# A nanobody interface on a sugar nucleotide-binding protein

The target is a sugar nucleotide-binding protein from Gammaproteobacteria, or possibly one domain of it.

Target sequence: ADRNRSHWSTSKTPSYTKSVSWQHHHAGKGNNFAKTMLRLAKEREELAVINDQFGAPTGAELLADCTAHAIRVALKKPEVAGLYHLVASGTTTWHDYAALVFEEARKAGINLALNKLNAVPTTAYPTPARRPHNSRLNTEKFQQNFALVLPDWQVGVKRMLNELFTTTAI

The binder is a 117-residue nanobody (VHH), numbered sequentially along its chain rather than by an antibody scheme.

Starting design: QVQLVESGGGLVQSGDSLRLSCTASGRDLGNYIMGWYRQAPGKRRELVADIQFPGTIMYADSVKGRFTISRDNTKDTVYLQMNSLKPEDTAVYYCNALDIFYDEDYWGKGTQVTVSS

Modelled complex:
Amino acid sequence: ADRNRSHWSTSKTPSYTKSVSWQHHHAGKGNNFAKTMLRLAKEREELAVINDQFGAPTGAELLADCTAHAIRVALKKPEVAGLYHLVASGTTTWHDYAALVFEEARKAGINLALNKLNAVPTTAYPTPARRPHNSRLNTEKFQQNFALVLPDWQVGVKRMLNELFTTTAI
Amino acid sequence: QVQLVESGGGLVQSGDSLRLSCTASGRDLGNYIMGWYRQAPGKRRELVADIQFPGTIMYADSVKGRFTISRDNTKDTVYLQMNSLKPEDTAVYYCNALDIFYDEDYWGKGTQVTVSS
């Protein structure tokens, strides 16, 4: 077949109905964690965020671009067909992701009321066993077979934030 | 789907106390910010108090020292103890749950609190 599978596995998102997702959309679309953090930080002096769940925030645009490239390569080289993991490089937590969001907002001149960002463990929540502690994925197979270097997660997040700060998007 | 049900409202006299309860169903809301908002006739809905984790609580200035928010995660219930009630506290009180990961709010249908002088 000229197509491996119709999907990518980007993370081990929880199976409960309120899935935690490390993906982020274009700044002008939909909800995402960064938008939530910014909205809360404008009105709150203190916020608590989980610091023992690990993953790599990954932009939808990166996934789309890499998928399109992978399809083109696979049409020429059918031997690369298979299942792959595709996420941005590096690792972070929700807490450290939020910290980066606030750092970039302050650099952009946005006033935040927030002055205390507390790190909390997953065990502060009632159902800690149902959360993926580790959504880190090995992307070496993808990068080698498709001759790509995946950017660090900070690159995609900073780009998304810059777009958010320079638009009237909510 | 999250559903929030408020109870405990009523008609009281100035200086009285009331305790509002909000019970959540449908989901484990441990990672949500739970809170109370109120809306008086002709006014915008305003935050009264919210609570995220133990020790992370915010109160509106108008209720500090009189109202206390608390949360029982084992019952998926948030409480608002309202002491020293004033006629200015008359409003419909709404329970709110916010999912910090997806910027999603859930609202109860509200409970009327009326404080007569």

The site spans a target helix carrying Phe33, Thr36, Arg39 and Leu40, the stretch from Arg44 to Ile50, nearby Trp94, and a mostly looped segment from Ala124 to Arg131. All structures and binding effects here are computed, not measured. Mutations always refer to the binder, and each variant is built on the working design, the best one up to that point.

## CDR1 and CDR2 along the target's loop and strand

If D28E/G55Q is introduced, predicted binding stays about the same. In CDR1, Asp28 rests against target Thr127, while the longer Glu28 reaches Pro128 and hydrogen bonds to the Ala129 backbone. In CDR2, Gly55 grazes target Glu46, and Gln55 finds no lasting partner. The binder also loses its Phe53 contact with target Ala48 and its Tyr102 backbone bond to target Asn31, so gains and losses may cancel.

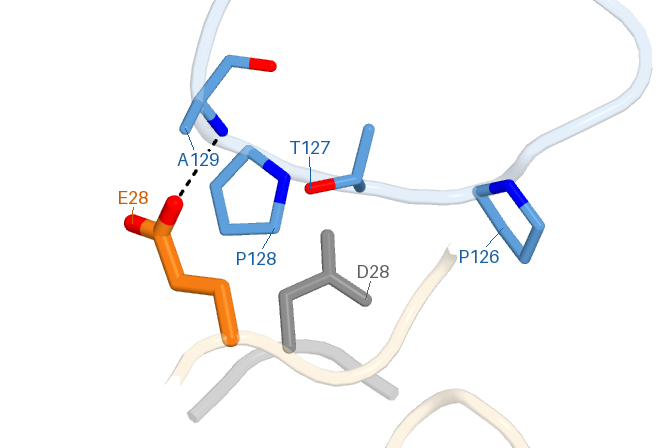
D28E beside target Pro126 to Ala129, with the old side chain in gray, the new one in orange and target residues in blue. These views use one predicted model apiece and draw its polar contacts as dashes; some don't hold up in repeat predictions, and the text doesn't count them.

Against the target, G30Y/M58F makes for an essentially unchanged binder in the prediction. Where Gly30 hardly reaches the target, Tyr30 lies against its Ile50, Thr122, Tyr125 and Arg131 and hydrogen bonds to its Gln53. However, Phe58 keeps little of Met58's contact with target Arg44, and the nanobody shifts, giving up contacts with target Leu40 and Glu46.

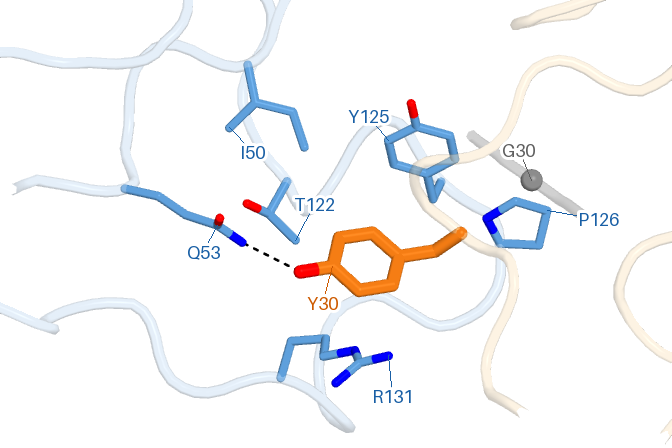
G30Y among target Ile50, Gln53, Thr122, Tyr125 and Arg131.

Versus the working design, the D28L/Y32K variant is probably an equally good binder, going by the model. Leu28 drops the contact with target Thr127, and neither tyrosine nor lysine at binder position 32 engages the target consistently. Both CDR1 positions appear peripheral.

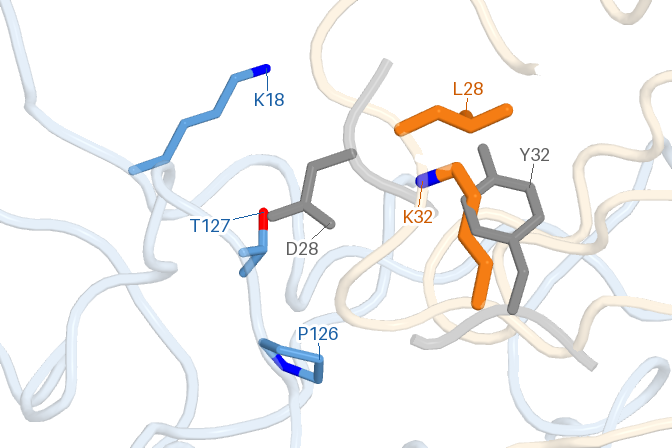
D28L/Y32K with target Lys18, Pro126 and Thr127.

With G30L/D50A introduced, binding is predicted to weaken. Alanine removes the salt bridge from CDR2 Asp50 to target Arg44, and leucine adds bulk near target Tyr125 and Pro126. The complex cannot be modelled reliably, so neither mutation can be singled out.

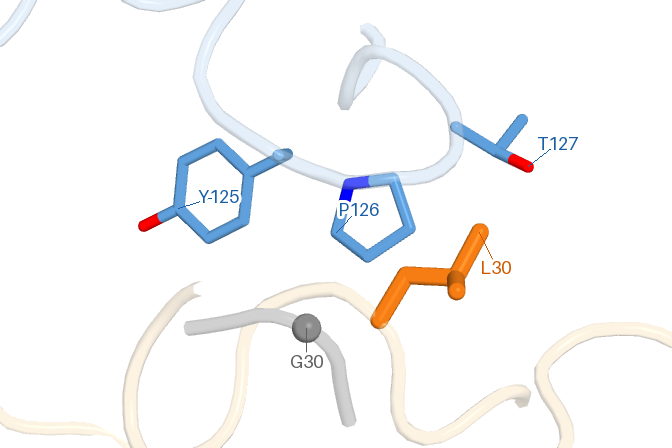
G30L near target Tyr125, Pro126 and Thr127.

N31E/Q52M makes for a worse predicted binder. The binder's Asn31 sits against target Tyr125, and its Gln52 hydrogen bonds to the backbone of target Ala48. Methionine cannot supply that side-chain bond, which is a plausible cost, but the variant's placement is too uncertain to confirm it.

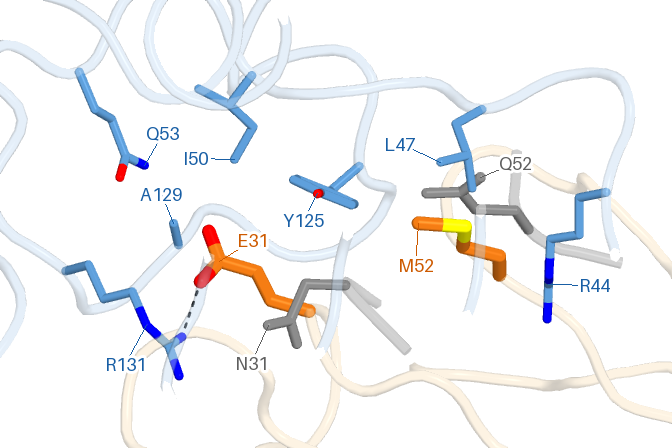
N31E/Q52M with target Arg44, Leu47, Ile50, Tyr125 and Arg131.

The F53W variant is expected to bind about as well as the working design. Phe53 in CDR2 covers target Ala48, Val120, Ala124 and Tyr125. Tryptophan leaves the first two, adds Pro126 and hydrogen bonds to the Ala124 backbone, apparently an even exchange.

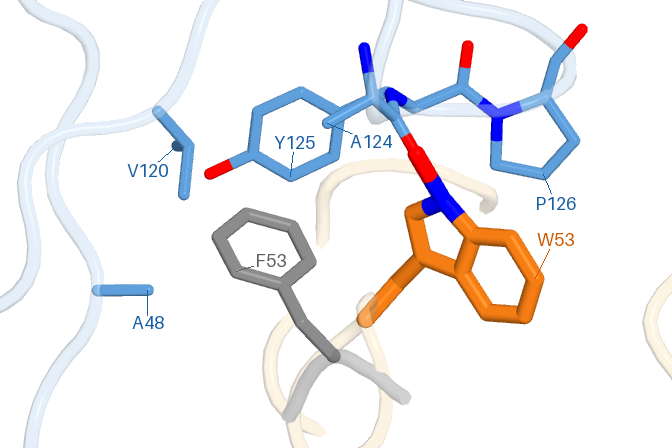
F53W against target Ala48, Val120, Ala124, Tyr125 and Pro126.

If F53H/I100T is introduced, modelled binding again changes little. His53 retains only target Tyr125. In CDR3, Thr100 merely brushes the helix where Ile100 meets target Thr36 and Met37. New contacts from binder Asp28 to target Pro128 and from binder Gln52 to target Tyr125 may compensate. None of the variants so far is carried forward.

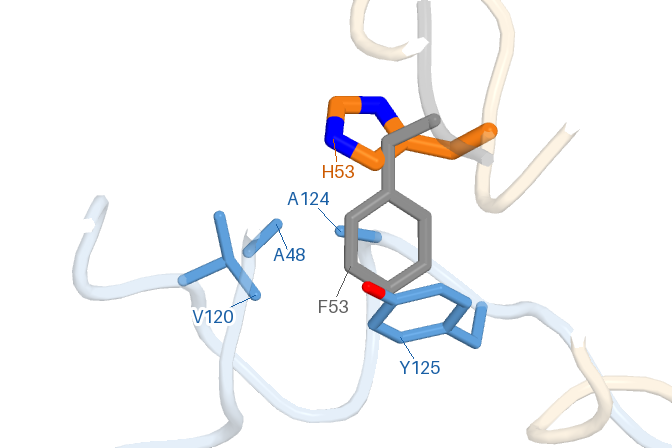
F53H with target Ala48, Val120, Ala124 and Tyr125.

## CDR3 and the neighboring loops

Against the target, R27E/Y102D makes for a better binder in the prediction. Arg27 in CDR1 lies close to target Arg130, and Glu27 removes that like-charge pairing without forming a stable contact of its own. Tyr102 in CDR3 touches target Val20 and Ser21, whereas Asp102 only skims target Asn31 and Thr36. Since direct contact decreases, the likely explanation is electrostatic: both mutations make the binder more negative opposite an arginine-rich surface. Their shares cannot be separated, and both enter the working design.

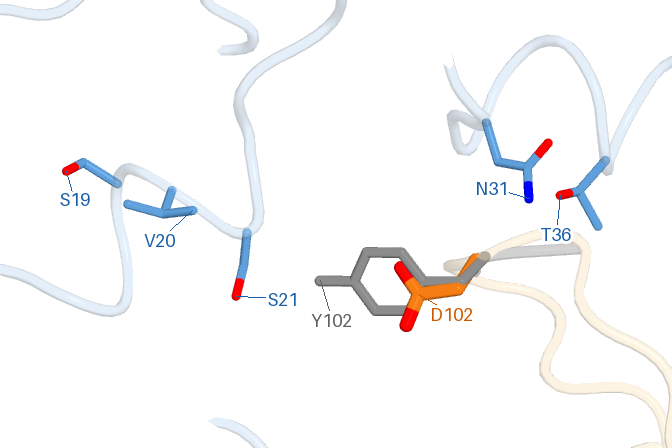
Y102D near target Val20, Ser21, Asn31 and Thr36.

Versus this new working design, L98A/F101M is predicted to be the weaker binder. In CDR3, Leu98 leans on target Arg39 and Leu40, while Phe101 sits among target Phe33, Trp94 and Arg131. Shortening one and removing the other's ring plausibly erodes the hydrophobic center of the interface, though no dependable structure emerges.

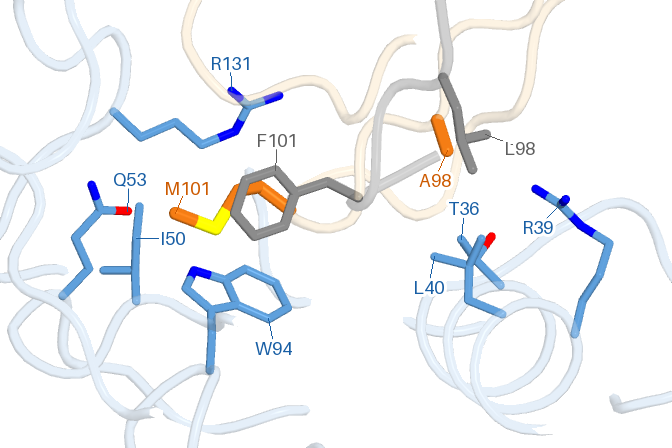
L98A/F101M with target Arg39, Leu40, Ile50, Trp94 and Arg131.

Introducing Q52W/L98V is expected to weaken binding. Tryptophan puts a bulky ring where Gln52 hydrogen bonds to target Ala48 and Tyr125, and valine shortens the side chain facing target Leu40. Either could matter, and the model does not settle on a binding arrangement.

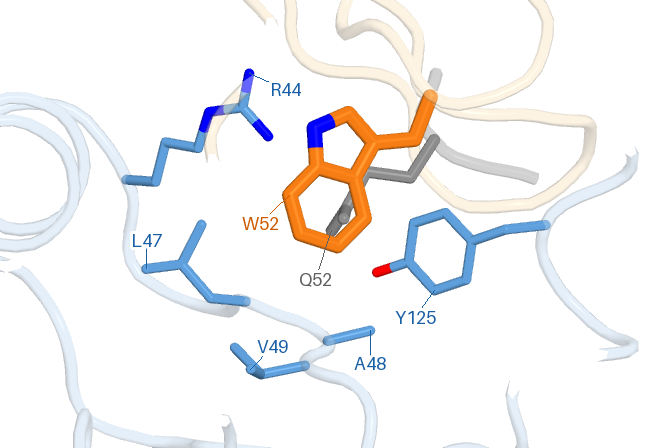
Q52W beside target Arg44, Leu47, Ala48, Val49 and Tyr125.

G30F/Q52V also makes for a worse computed binder, again with uncertain placement. Valine cannot reproduce Gln52's hydrogen bonds, and phenylalanine adds a ring near target Tyr125 and Thr127. A similar ring is tolerated in G30Y/M58F, whereas all the Gln52 replacements fare worse. Suspicion therefore falls on position 52, although it is never mutated alone.

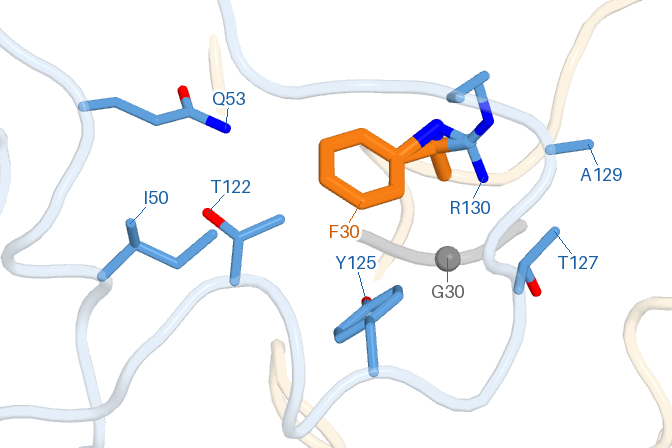
G30F near target Ile50, Thr122, Tyr125 and Thr127.

## The target's aromatic patch and the turn around Arg44

Versus the working design, M58R/F101Y is predicted to be a far stronger binder. Tyr101 keeps the ring contacts with target Phe33, Trp94 and Arg131, adds Val49 and Ile50, and hydrogen bonds to the Ile50 backbone. Its hydroxyl seems well suited to a hydrophobic patch bordered by a free backbone group.

In CDR2, Met58 has only a glancing contact with target Glu45. Arg58 forms a salt bridge with target Glu43 and lies along Arg44, despite their like charges. The nanobody repositions, gaining hydrogen bonds from its Thr56 to target Arg44 and Glu46 and losing the bridge from its Asp105 to target Arg39. The gain belongs to the pair, and both mutations are kept.

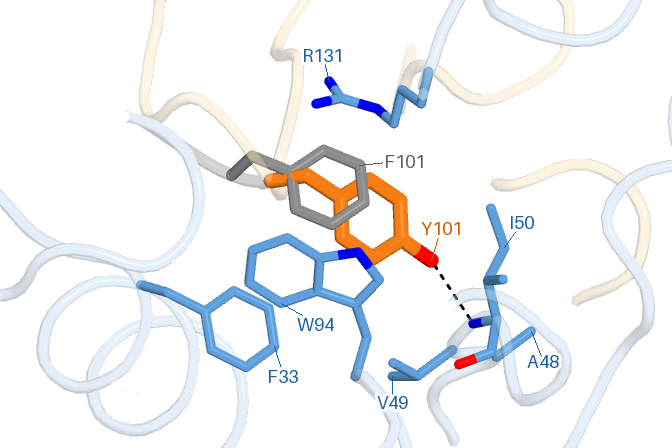
F101Y among target Phe33, Val49, Ile50, Trp94 and Arg131.

If R58I/Y101M is introduced, predicted binding weakens. Ile58 still touches target Arg44 but cannot pair with Glu43. Met101 stays against target Ile50, Trp94 and Arg131 but loses Phe33, Val49 and the backbone hydrogen bond. Both variants with Met101 fare worse, which suggests a preference for a ring there, though each carries a second mutation.

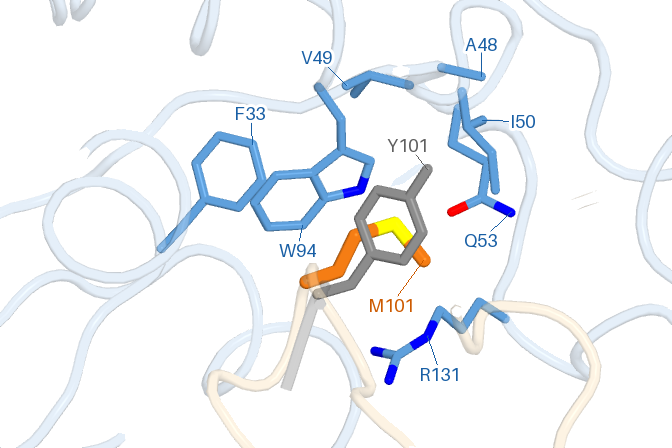
Y101M with target Phe33, Val49, Ile50, Trp94 and Arg131.

Against the target, D50L alone makes for a far worse predicted binder, with no trustworthy model of the complex. It replaces the salt-bridge partner of target Arg44 with a branched hydrophobic side chain. The cost could come from the lost charge or from leucine fitting poorly beside the arginine, and this variant cannot distinguish the two.

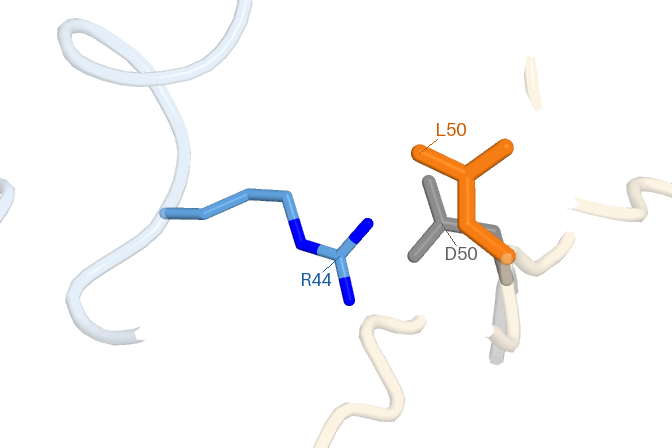
D50L opposite target Arg44.

## The edges of CDR1 and CDR3

The G30S/D103N variant is probably the equal of the working design, according to the prediction. Ser30 adds a hydrogen bond to the backbone of target Thr127. Asn103 gives up Asp103's salt bridge with target Arg39 and its bond to target Asn31, but keeps the bond to Thr36 and gains one to the Phe33 backbone. A neutral polar residue appears adequate at this end of the helix.

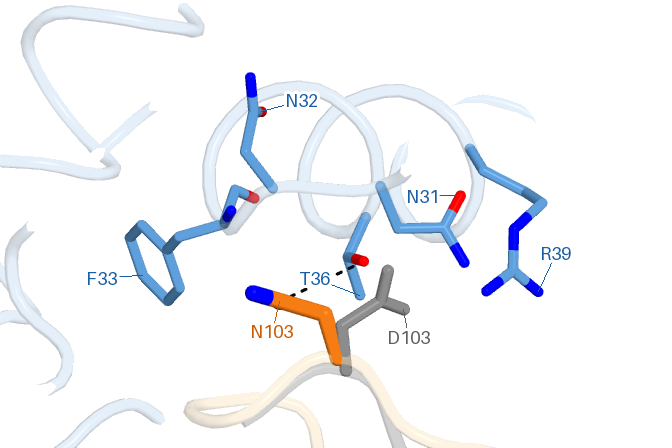
D103N with target Asn31, Asn32, Phe33, Thr36 and Arg39.

If G30S is introduced alone, computed binding stays about the same. Serine now rests against target Tyr125, which glycine scarcely reaches, while binder Thr56 loses its hydrogen bonds to target Arg44 and Glu46. With serine neutral by itself, D103N is probably close to neutral too. Neither is adopted.

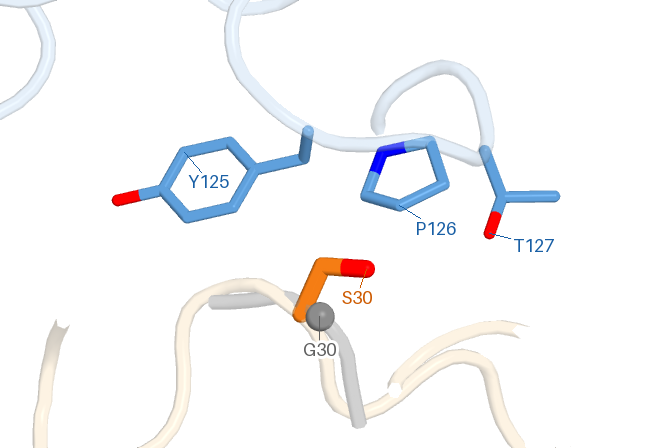
G30S beside target Tyr125, Pro126 and Thr127.

## CDR2 and the framework around target Arg44

Against the target, R58N makes for a better predicted binder. Asn58 gives up the salt bridge with target Glu43, but stays against Arg44 without the like charge and hydrogen bonds to the backbones of Glu45 and Glu46. Binder Thr56 loses its hydrogen bonds, while framework Tyr37 and Leu47 now engage target Arg44. A short neutral amide appears to fit this turn better than a long cation. The result also suggests that the lost salt bridge alone does not explain R58I/Y101M. Asn58 joins the working design.

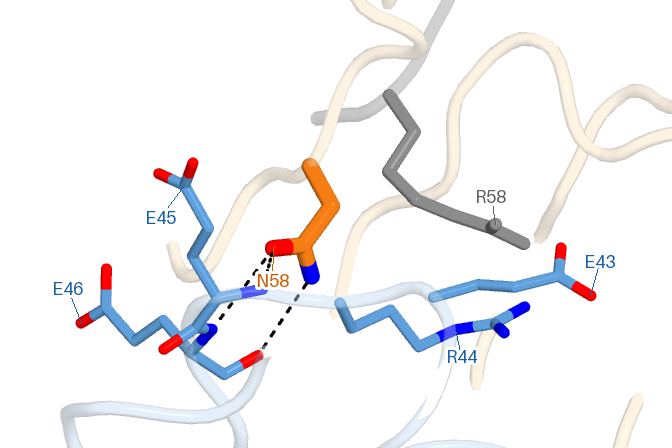
R58N against target Glu43, Arg44, Glu45 and Glu46.

Versus the working design, the D50G variant is predicted to be an equally good binder. Glycine loses the salt bridge and hardly contacts target Arg44, while binder Tyr37 gains a hydrogen bond to target Glu43 and binder Leu98 reaches target Thr36. The bridge thus looks dispensable, at least with Asn58 present. The D50L penalty may then reflect hydrophobic bulk in a polar spot, although that variant has Arg58. Asp50 is retained.

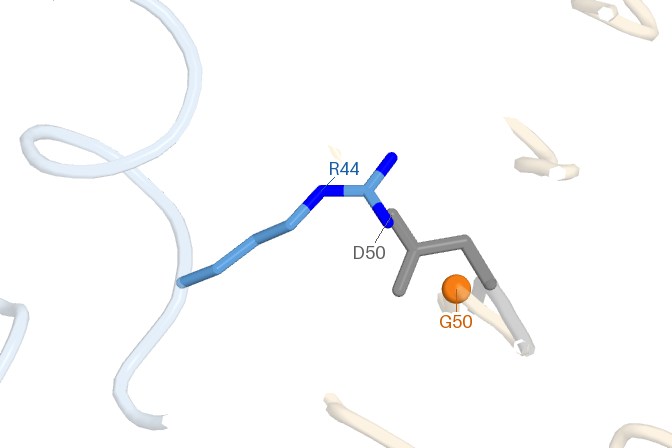
D50G opposite target Arg44.

## The resulting complex

The best design overall carries R27E/M58N/F101Y/Y102D. It is predicted to bind far better than the starting design, and its interface is modelled with confidence.

Final design: QVQLVESGGGLVQSGDSLRLSCTASGEDLGNYIMGWYRQAPGKRRELVADIQFPGTINYADSVKGRFTISRDNTKDTVYLQMNSLKPEDTAVYYCNALDIYDDEDYWGKGTQVTVSS

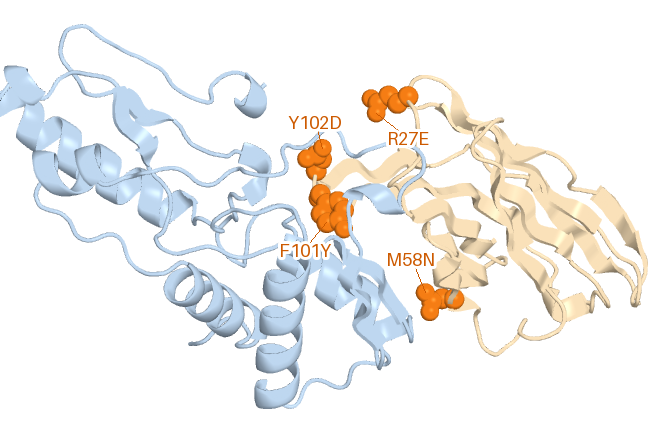
The whole final complex, with the target in pale blue, the binder in pale orange and side chains that differ from the start as orange spheres.

## What the target wants from a binder

The predictions favor a hydrophobic CDR3 center. Binder Tyr101 sits among target Phe33, Val49, Ile50, Trp94 and Arg131 and bonds to the Ile50 backbone, with binder Leu98 and Ile100 covering the helix alongside. In CDR2, they favor polar side chains that reach the target's backbone: Gln52 for Ala48, and Asn58 for Glu45 and Glu46. Asn58 is the only gain isolated by a single mutation.

Negative charge appears to suit the surface around target Arg130 and Arg131. In the final model, binder Asp99 forms salt bridges with both, binder Asp102 pairs with Arg131, and the binder's original Arg27 is gone. Opposite target Arg44, position 50 accepts aspartate or glycine. Binder positions 28, 32, 53, 55, 100 and 103 tolerate the substitutions tried, and position 30 accepts serine or tyrosine, all without predicted gain.

The clearest thing to avoid is leucine at position 50. On the weaker evidence of paired mutations, the predictions also disfavor hydrophobic replacements for Gln52, smaller residues at 98 and methionine at 101.